# An antibody Fv against a Sphingomonadales DUF3489 protein

The target was a DUF3489 domain-containing protein from Sphingomonadales, and the sequence used may represent just one domain of it. The site spanned two helical stretches, the loop between them, and a pair of strands with their connecting turn.

Target sequence: MSRTTRKAAEQANTSPEPTTKIGTVTALLQRKIGATLAEMMDATGWQPHSTRAVLTGLRKKGHVLEKSKRDDATCYRIVELA

Starting Fv: VH: QVQLQESGPGLVAPSQSLSITCTVSGFSLTSSDFNWVRQPPGKGLEWLGMILSSNKIDYNSALKSRLSISKDNSKSQVFLKMNSLHTDDTARYYCARFSSVGLNYWGQGTTVTVSS VL: DIVLTQSPASLSASVGETVTITCRASGNIGGLLAWYQQKQGKSPQLLVYYAKKLADGVPSRFSGSGSGTQYSLKINSLQPDDFGSYYCQHAWKDWTFGGGTKLEIK

Predicted starting complex, target first:
Amino acid sequence: MSRTTRKAAEQANTSPEPTTKIGTVTALLQRKIGATLAEMMDATGWQPHSTRAVLTGLRKKGHVLEKSKRDDATCYRIVELA
Amino acid sequence: QVQLQESGPGLVAPSQSLSITCTVSGFSLTSSDFNWVRQPPGKGLEWLGMILSSNKIDYNSALKSRLSISKDNSKSQVFLKMNSLHTDDTARYYCARFSSVGLNYWGQGTTVTVSS
Amino acid sequence: DIVLTQSPASLSASVGETVTITCRASGNIGGLLAWYQQKQGKSPQLLVYYAKKLADGVPSRFSGSGSGTQYSLKINSLQPDDFGSYYCQHAWKDWTFGGGTKLEIK
């Protein structure tokens, strides 16, 4: 396993400390099943624009997000932590 | 209307393999995430693994070496195979579909008894 | 890996009573906890998600609470249809269920 791959796998194995709403969204995105925008909004009470802004912020911090589908909605998942 | 129905072998000898089929209606396999869960008689629920709409597969880490999950989109079927059976594998086996909030859709389950 | 410990393992109660079932996680799970109900001979059904939110169609006499490592399911004014088993569940890498709590009629 490469150094980068091993570090990402090790970080992905630990539960984040979601003491904030951003922490909650980050924990949802680290699940194998990931989260849709609606799921992140349901967990936080945020509006769509605020939730999308958090996704943008996670990418700017260096997190790598993957897109897929669940029930015809875009599903996001963190596949590599910054 | 979503329905999940498991079918399996009923009785299987130790050291053999079981194969269970989950037949799905009301949802496309390419847009849905499916989980396998088992329950030994009189005991609790144990997650076995999942197959995502993206075709990614993940397994219970303690059982991973003995499990195989797959699907056939054209038949609307999800499959579970477990090798090297022990009597402790006797259980009711469920397939379940994840909705946005949890496992909201479950089959009725199928009982597999592992006995000589 | 997260381990979920439920208590009590079994509980007897009468119709009309209020009961509380607990679930302790071995590490902080940040409210990402679900509760399932399983009536005798039936498949499980989702009751609560994100620790506190009721699934569609679940009566308001059910409520979830907790944060961090400690979580509870409260059932006010028990009805005959509420007897069965209850499981907490957390999804991270592995999906983990608690050991269950059997709620029996007294």
């Amino acid at each position: 396993m490469s150094r980068t791959t091993r570090k990402a796998a090790e970080q992905a194995n630990t539960s984040p400390e979601p003491t904030t709403k951003i922490g909650t969204v980050t924990a949802l995105l680290q699940r194998k099943i990931g989260a849709t925008l609606a799921e992140m909004m349901d967990a936080t009470g945020w509006q769509p624009h605020s939730t999308r802004a958090v996704l943008t912020g996670l990418r700017k911090k260096g997190h790598v997000l993957e897109k897929s589908k669940r029930d015809d909605a875009t599903c996001y998942r963190i596949v590599e932590l910054a | 209307q979503v329905q999940l129905q498991e079918s399996g072998p009923g009785l299987v000898a130790p050291s053999q393999s079981l194969s269970i089929t989950c037949t799905v209606s009301g949802f496309s396999l390419t847009s849905s995430d499916f989980n396998w869960v088992r329950q030994p008689p009189g005991k609790g629920l144990e997650w076995l693994g999942m197959i995502l709409s993206s075709n990614k597969i993940d397994y219970n880490s303690a059982l991973k070496s003995r499990l195989s999950i797959s699907k056939d989109n054209s038949k609307s079927q999800v499959f579970l195979k477990m090798n090297s059976l022990h009597t402790d594998d006797t259980a009711r086996y469920y397939c379940a579909r994840f909705s946005s909030v949890g496992l909201n859709y479950w089959g009725q389950g199928t009982t597999v008894t592992v006995s000589s | 890996d997260i381990v979920l410990t439920q208590s009590p393992a079994s509980l007897s109660a009468s119709v009309g009573e209020t009961v509380t079932i607990t679930c302790r996680a071995s590490g902080n799970i940040g409210g990402l906890l679900a509760w399932y109900q399983q009536k005798q001979g039936k498949s499980p059904q989702l009751l609560v998600y994100y620790a506190k939110k009721l699934a569609d169609g679940v009566p308001s006499r059910f409520s979830g609470s907790g944060s961090g490592t400690q979580y509870s399911l409260k059932i006010n004014s028990l009805q005959p249809d509420d007897f069965g088993s209850y499981y907490c569940q957390h999804a991270w890498k592995d999906w983990t269920f608690g050991g269950g709590t059997k709620l029996e009629i007294k």

All structures and binding outcomes here were computed, and none came from an experiment. Residues are numbered sequentially along each chain, not by an antibody scheme. HC and LC mark the binder's heavy and light chains, and residues without either label belong to the target.

In the starting model, the HC faced Lys32, Ile33 and the charged strand region from Glu66 to Asp71. The LC lay against the helices, around Ala27, Leu28, Asp42 and Ala43. Each mutant was built on the running best and compared with it.

## CDR-L1 and CDR-H3

LC G31V placed a small branched side chain in CDR-L1, where the glycine had made no steady contact with the target. The mutation was predicted to stabilize the complex and became the running best. LC Val31 only grazed Thr24, while across the interface HC Leu52 began to pack on Ile33. So light a touch hardly explained the gain, though valine may have restricted the loop and helped seat the Fv.

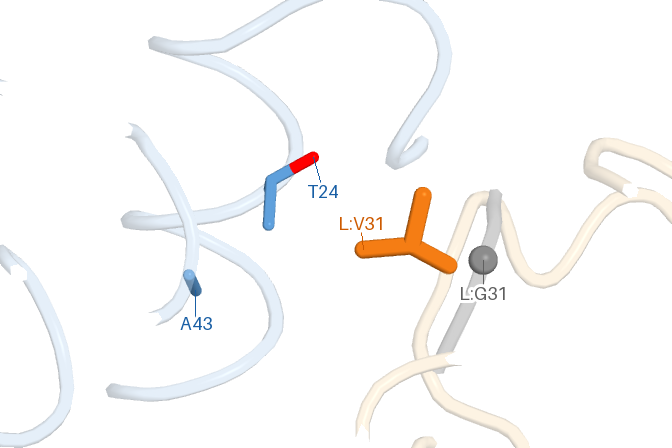
LC G31V beside target Thr24 and Ala43, with the old side chain in gray, the new one in orange and target residues in blue. Dashes in these pictures mark polar contacts in a single prediction; the text goes by what most predictions agree on, which may be fewer bonds.

HC F98Y added a hydroxyl to a CDR-H3 ring that rested on Ile33 and Arg70. Predicted binding was about the same, and the mutation was not kept. The tyrosine preserved both contacts and formed a hydrogen bond to Arg31. That bond may only have repaid the cost of taking the hydroxyl out of water.

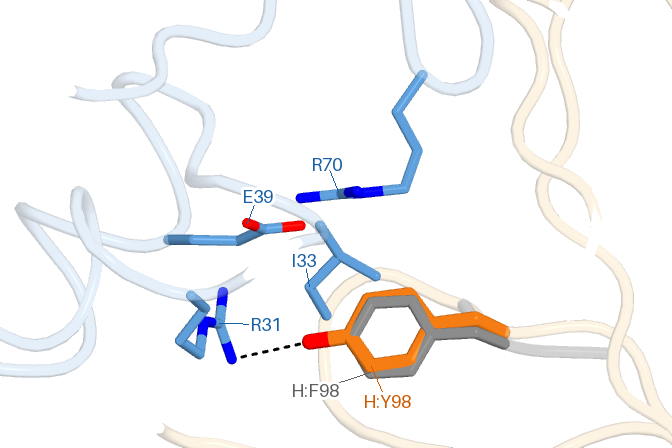
HC F98Y among target Arg31, Ile33, Glu39 and Arg70.

LC G30Y replaced a CDR-L1 glycine that barely reached Pro18. This left predicted binding essentially unchanged, so the running best stood. The new ring lay on Ala27, and LC Leu32 picked up Arg31, but the extra packing evidently brought no net benefit in this setting.

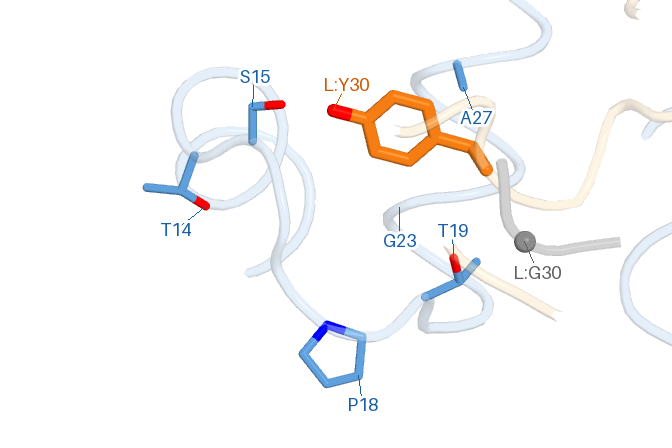
LC G30Y near target Pro18, Thr19, Gly23 and Ala27.

HC F98I and LC V31I were made together, at the phenylalanine lying on Ile33 and Arg70 and the valine grazing Thr24. The pair had no clear effect on the predicted stability of the complex and was set aside. HC Ile98 held Ile33 but lost Arg70, while LC Ile31 packed on Thr24 and Ala43. A loss on one chain may have offset a gain on the other, or both changes may have mattered little.

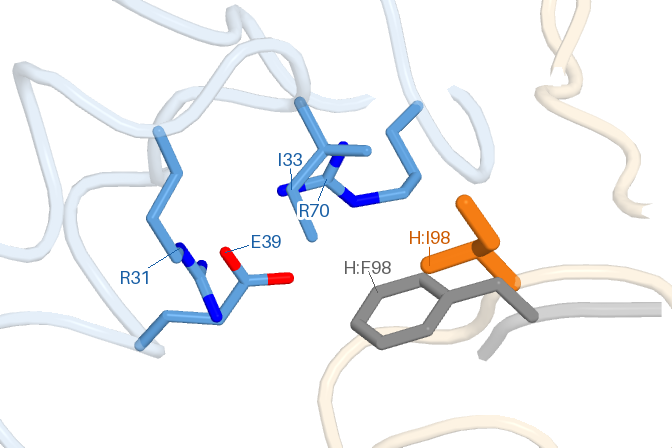
HC F98I with target Arg31, Ile33, Glu39 and Arg70.

## CDR-H2 and the CDR3 loops

HC S53L changed a serine that hydrogen-bonded to the backbone of Lys69, and LC W95Y changed a tryptophan that packed on Ile33. Predicted binding was far weaker, and both were dropped. HC Leu53 leaned on Arg70, LC Tyr95 still met Ile33, and the salt bridge from HC Lys56 to Glu66 disappeared. Added packing of HC Asp33 on Ile33 and LC Leu32 on Arg31 did not compensate. Leucine cannot make serine's hydrogen bond, and tyrosine offers less nonpolar surface than tryptophan, so either mutation could have been responsible.

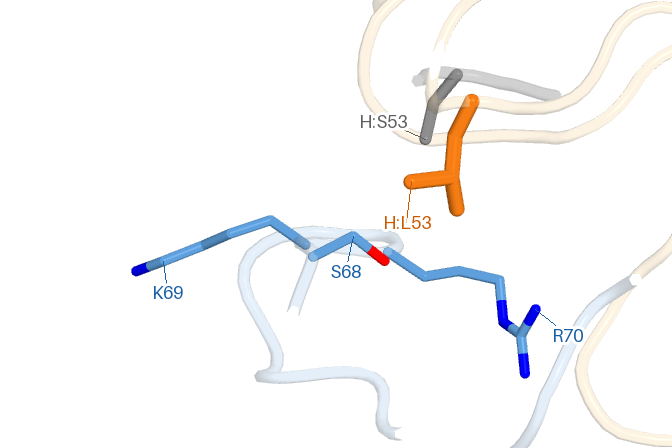
HC S53L next to target Ser68, Lys69 and Arg70.

HC D58K and HC S99K introduced lysines in CDR-H2 and CDR-H3. HC Asp58 had packed against Lys32 and formed a salt bridge with it, whereas HC Ser99 had only brushed Asp71. The mutant was predicted to destabilize the complex severely and was discarded. Its modelled placement was too uncertain for new contacts to be read. Turning an acidic partner of Lys32 into a like charge was a plausible cause, although the lysine at HC 99 could also have contributed.

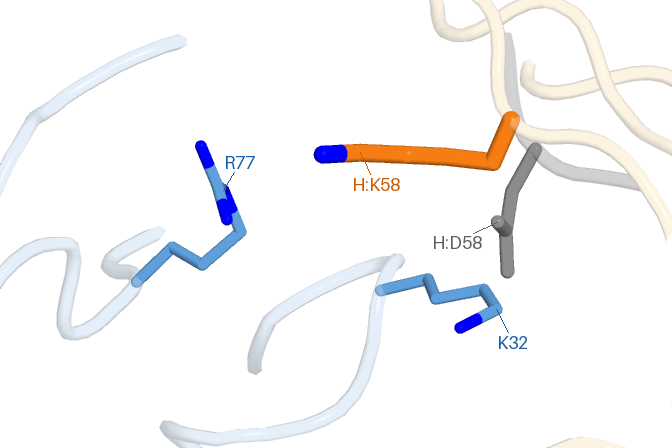
HC D58K with target Lys32 and Arg77.

HC S100T enlarged a serine that sat against Glu39, and LC K93F replaced a lysine in marginal contact with Gln11. Together they weakened predicted binding, and neither was retained. HC Thr100 stayed on Glu39, and LC Phe93 packed on Ala12 and Gln30. These contacts did not account for the decline, which could not be assigned to either mutation.

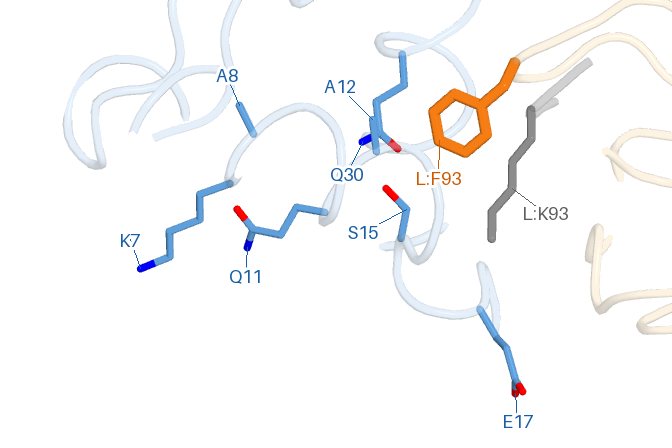
LC K93F near target Gln11, Ala12, Glu17 and Gln30.

## The light-chain loops and CDR-H1

LC G30Y returned, this time with LC W92G. The glycine at LC 30 had barely reached Pro18, and the CDR-L3 tryptophan had covered Glu17, Pro18 and Ala27. The combination was predicted to stabilize the complex, and it became the running best. The binding pose shifted, with LC Tyr30 packing along Gly23, Thr24 and Ala27 and gaining a backbone hydrogen bond to Thr24. LC Gly92 only skimmed Arg31.

Because LC G30Y alone had been neutral on the same background, the gain required LC W92G, by itself or in partnership. Both aromatic side chains had contacted Ala27, so removing the tryptophan probably let the tyrosine settle against the helix.

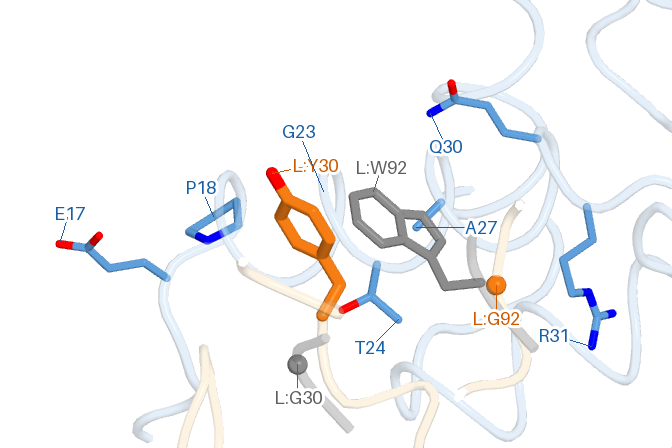
LC W92G and LC G30Y with target Pro18, Gly23, Thr24, Ala27 and Arg31.

HC D33A removed a CDR-H1 salt bridge to Arg70, and LC Y49Q replaced a framework tyrosine hydrogen-bonded to Asp42. Predicted binding came out weaker, so the running best was unchanged. HC Ala33 scarcely met Ile33, and LC Gln49 found no steady partner. HC Ser100 gained a backbone hydrogen bond to Arg31, but HC Phe98 left Arg70, LC Tyr50 left Leu28, and LC Lys53 lost its hydrogen bond to the Asp42 backbone. The likely problem was giving up polar contacts on both chains with little to replace them.

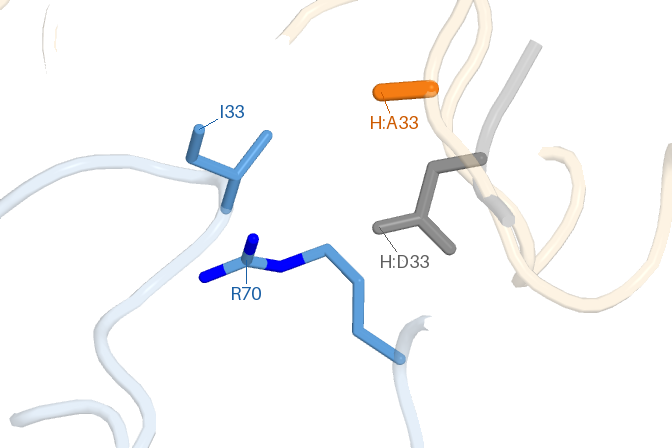
HC D33A beside target Ile33 and Arg70.

HC D33V changed the same Arg70-pairing aspartate, accompanied by LC A91L at an alanine just touching Arg31. Predicted binding was stronger, and both mutations entered the running best. HC Val33 packed on Ile33 and Arg70, while LC Leu91 remained at the fringe of Arg31.

The salt bridge was therefore dispensable here. Valine may have covered Ile33 and the nonpolar part of the arginine in a way alanine could not, though an indirect contribution from LC Leu91 remained possible. HC Phe98 again left Arg70 and LC Tyr50 again left Leu28, suggesting that those losses alone had not caused the previous mutant's decline.

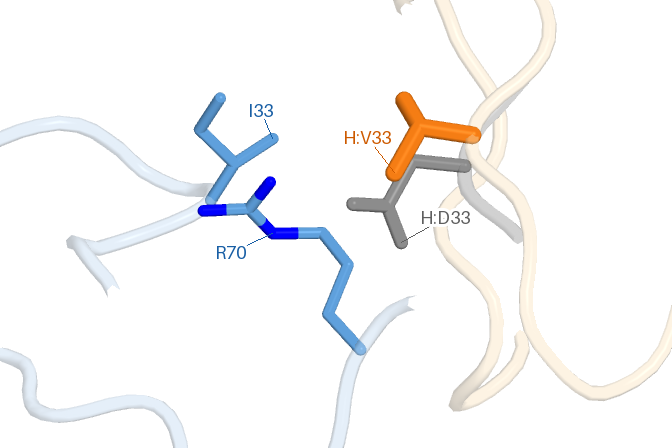
HC D33V beside target Ile33 and Arg70.

LC G92S added a small polar side chain where glycine skimmed Arg31. This single change was predicted to destabilize the complex and was rejected. The serine touched Arg31 just as lightly, so the contacts gave no explanation. Together with the earlier tryptophan result, it suggested that the position needed either free space or a backbone shape that glycine adopts most easily.

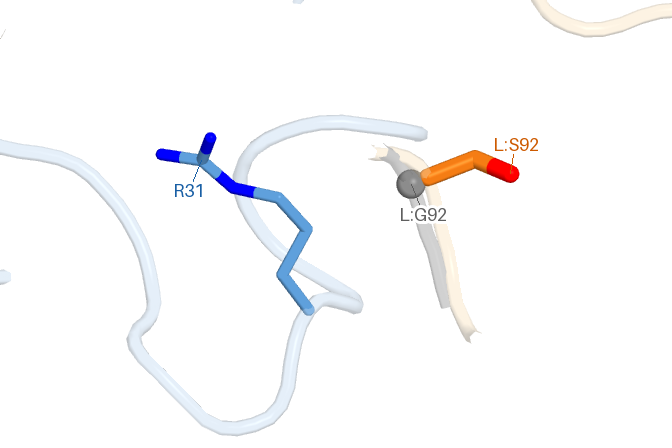
LC G92S next to target Arg31.

## The charged edge of CDR-H2 and the loops around Arg31

HC K56E reversed the charge of a lysine that paired with Glu66 but lay close to the positive Arg77. It came with LC D94I, at an aspartate with no steady target contact. Predicted binding hardly moved, and the pair was not adopted. HC Glu56 formed a salt bridge with Arg77, HC Leu52 added packing on Lys32, and LC Ile94 found no lasting contact. One ion pair had apparently been traded for another of similar value.

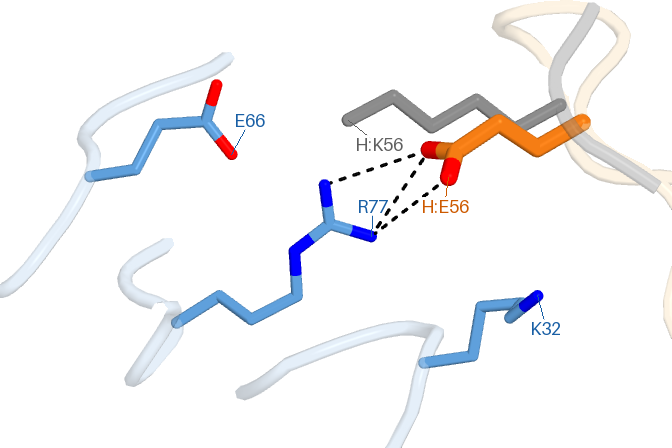
HC K56E among target Lys32, Glu66 and Arg77.

HC K56E, at the lysine between Glu66 and Arg77, was next combined with HC I57T, whose isoleucine had no consistent partner on the target. The complex was predicted to be about as stable as before, and the running best stayed. HC Glu56 bridged to Lys32 and Arg77, and HC Thr57 brushed Lys32. HC Met50 and HC Leu52 also packed on Lys32, and HC Ser32 hydrogen-bonded to Asp71. These additions brought no advantage, perhaps because such polar groups were already well satisfied by water.

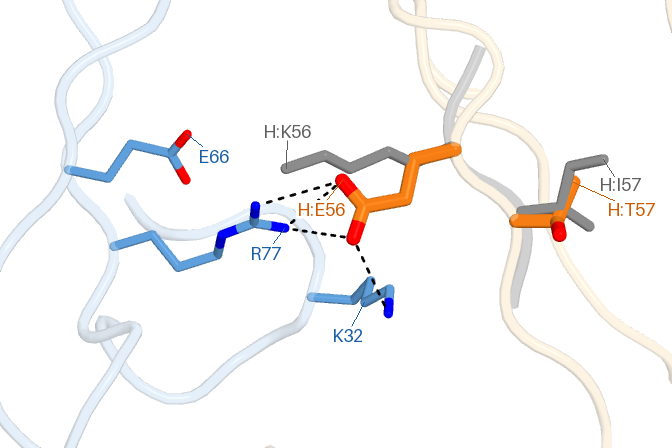
HC K56E and HC I57T with target Lys32, Glu66 and Arg77.

HC F98Y was revisited alongside LC L91P. The phenylalanine now packed only on Ile33, and the leucine lightly touched Arg31. The prediction was for weaker binding, and both were left out. HC Tyr98 kept Ile33 and again hydrogen-bonded to Arg31, on which LC Pro91 also packed. Since the tyrosine had been neutral earlier, distortion of CDR-L3 by proline was a reasonable suspect, but the background had changed and this remained an inference.

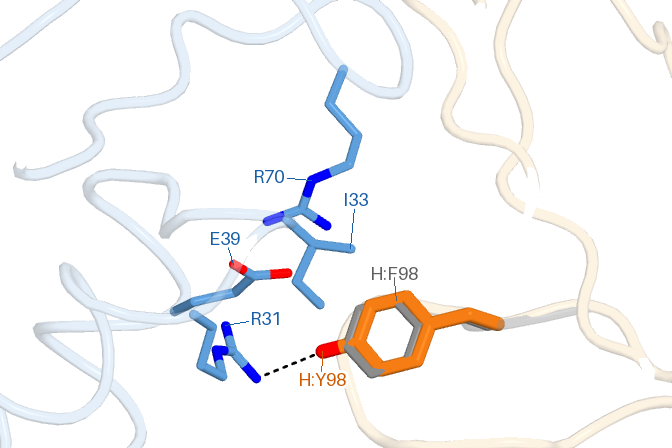
HC F98Y with target Arg31, Ile33, Glu39 and Arg70.

HC K56E was made alone, again replacing the lysine paired with Glu66 near Arg77. No appreciable change in binding was predicted, and the lysine was kept. The glutamate paired with Arg77, while HC Met50 and HC Leu52 packed on Lys32. With opposite target charges within reach, this position seemed able to use either sign about equally well.

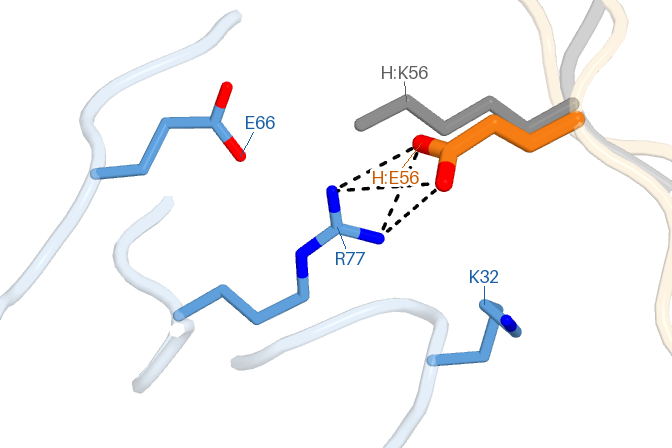
HC K56E on its own, near target Lys32, Glu66 and Arg77.

## The whole interface

The best design overall carried HC D33V with LC G30Y, G31V, A91L and W92G. Its predicted binding was far stronger than that of the starting Fv, and its interface was modelled with confidence.

Final Fv: VH: QVQLQESGPGLVAPSQSLSITCTVSGFSLTSSVFNWVRQPPGKGLEWLGMILSSNKIDYNSALKSRLSISKDNSKSQVFLKMNSLHTDDTARYYCARFSSVGLNYWGQGTTVTVSS VL: DIVLTQSPASLSASVGETVTITCRASGNIYVLLAWYQQKQGKSPQLLVYYAKKLADGVPSRFSGSGSGTQYSLKINSLQPDDFGSYYCQHLGKDWTFGGGTKLEIK

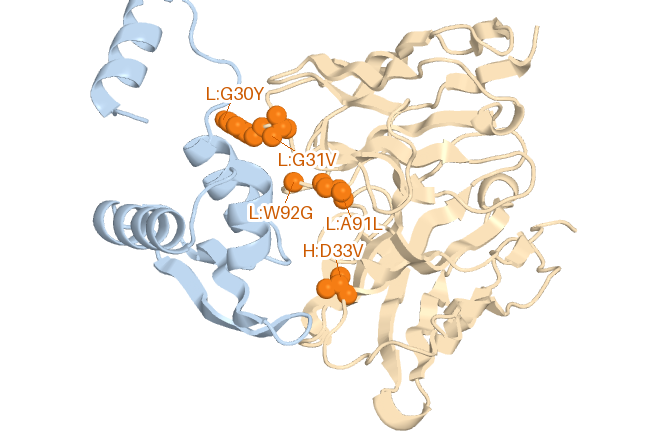
The final complex, with the target in pale blue, the binder in pale orange and the side chains that differ from the start as orange spheres.

The predictions favored a nonpolar cluster around Ile33, supplied by HC Val33, Met50, Leu52 and Phe98 together with LC Trp95. On the helix from Gly23 to Leu28, they favored an aromatic ring at LC 30 with glycine at LC 92, valine over glycine at LC 31, and the retained LC Leu32. LC Tyr50 covered Asp42 and Ala43, and HC Ser100 rested on Glu39.

Around this packing, the favored design kept an acid at HC 58 for Lys32, a backbone hydrogen bond from HC Ser31 to Asp71, and the hydrogen-bond donors LC Tyr49 and LC Lys53 for Asp42. HC 56 accepted either lysine or glutamate.

The clearest single change to avoid was serine at LC 92. Lysines at HC 58 and 99, and leucine at HC 53 with tyrosine at LC 95, were strongly disfavored as pairs. Alanine at HC 33, glutamine at LC 49, proline at LC 91, threonine at HC 100 and phenylalanine at LC 93 also appeared only in double mutants with weaker predicted binding. Overall, the predictions favored close nonpolar fit at Ile33 and along the helix, and gave little reward for extra polar contacts at Arg31 or Lys32.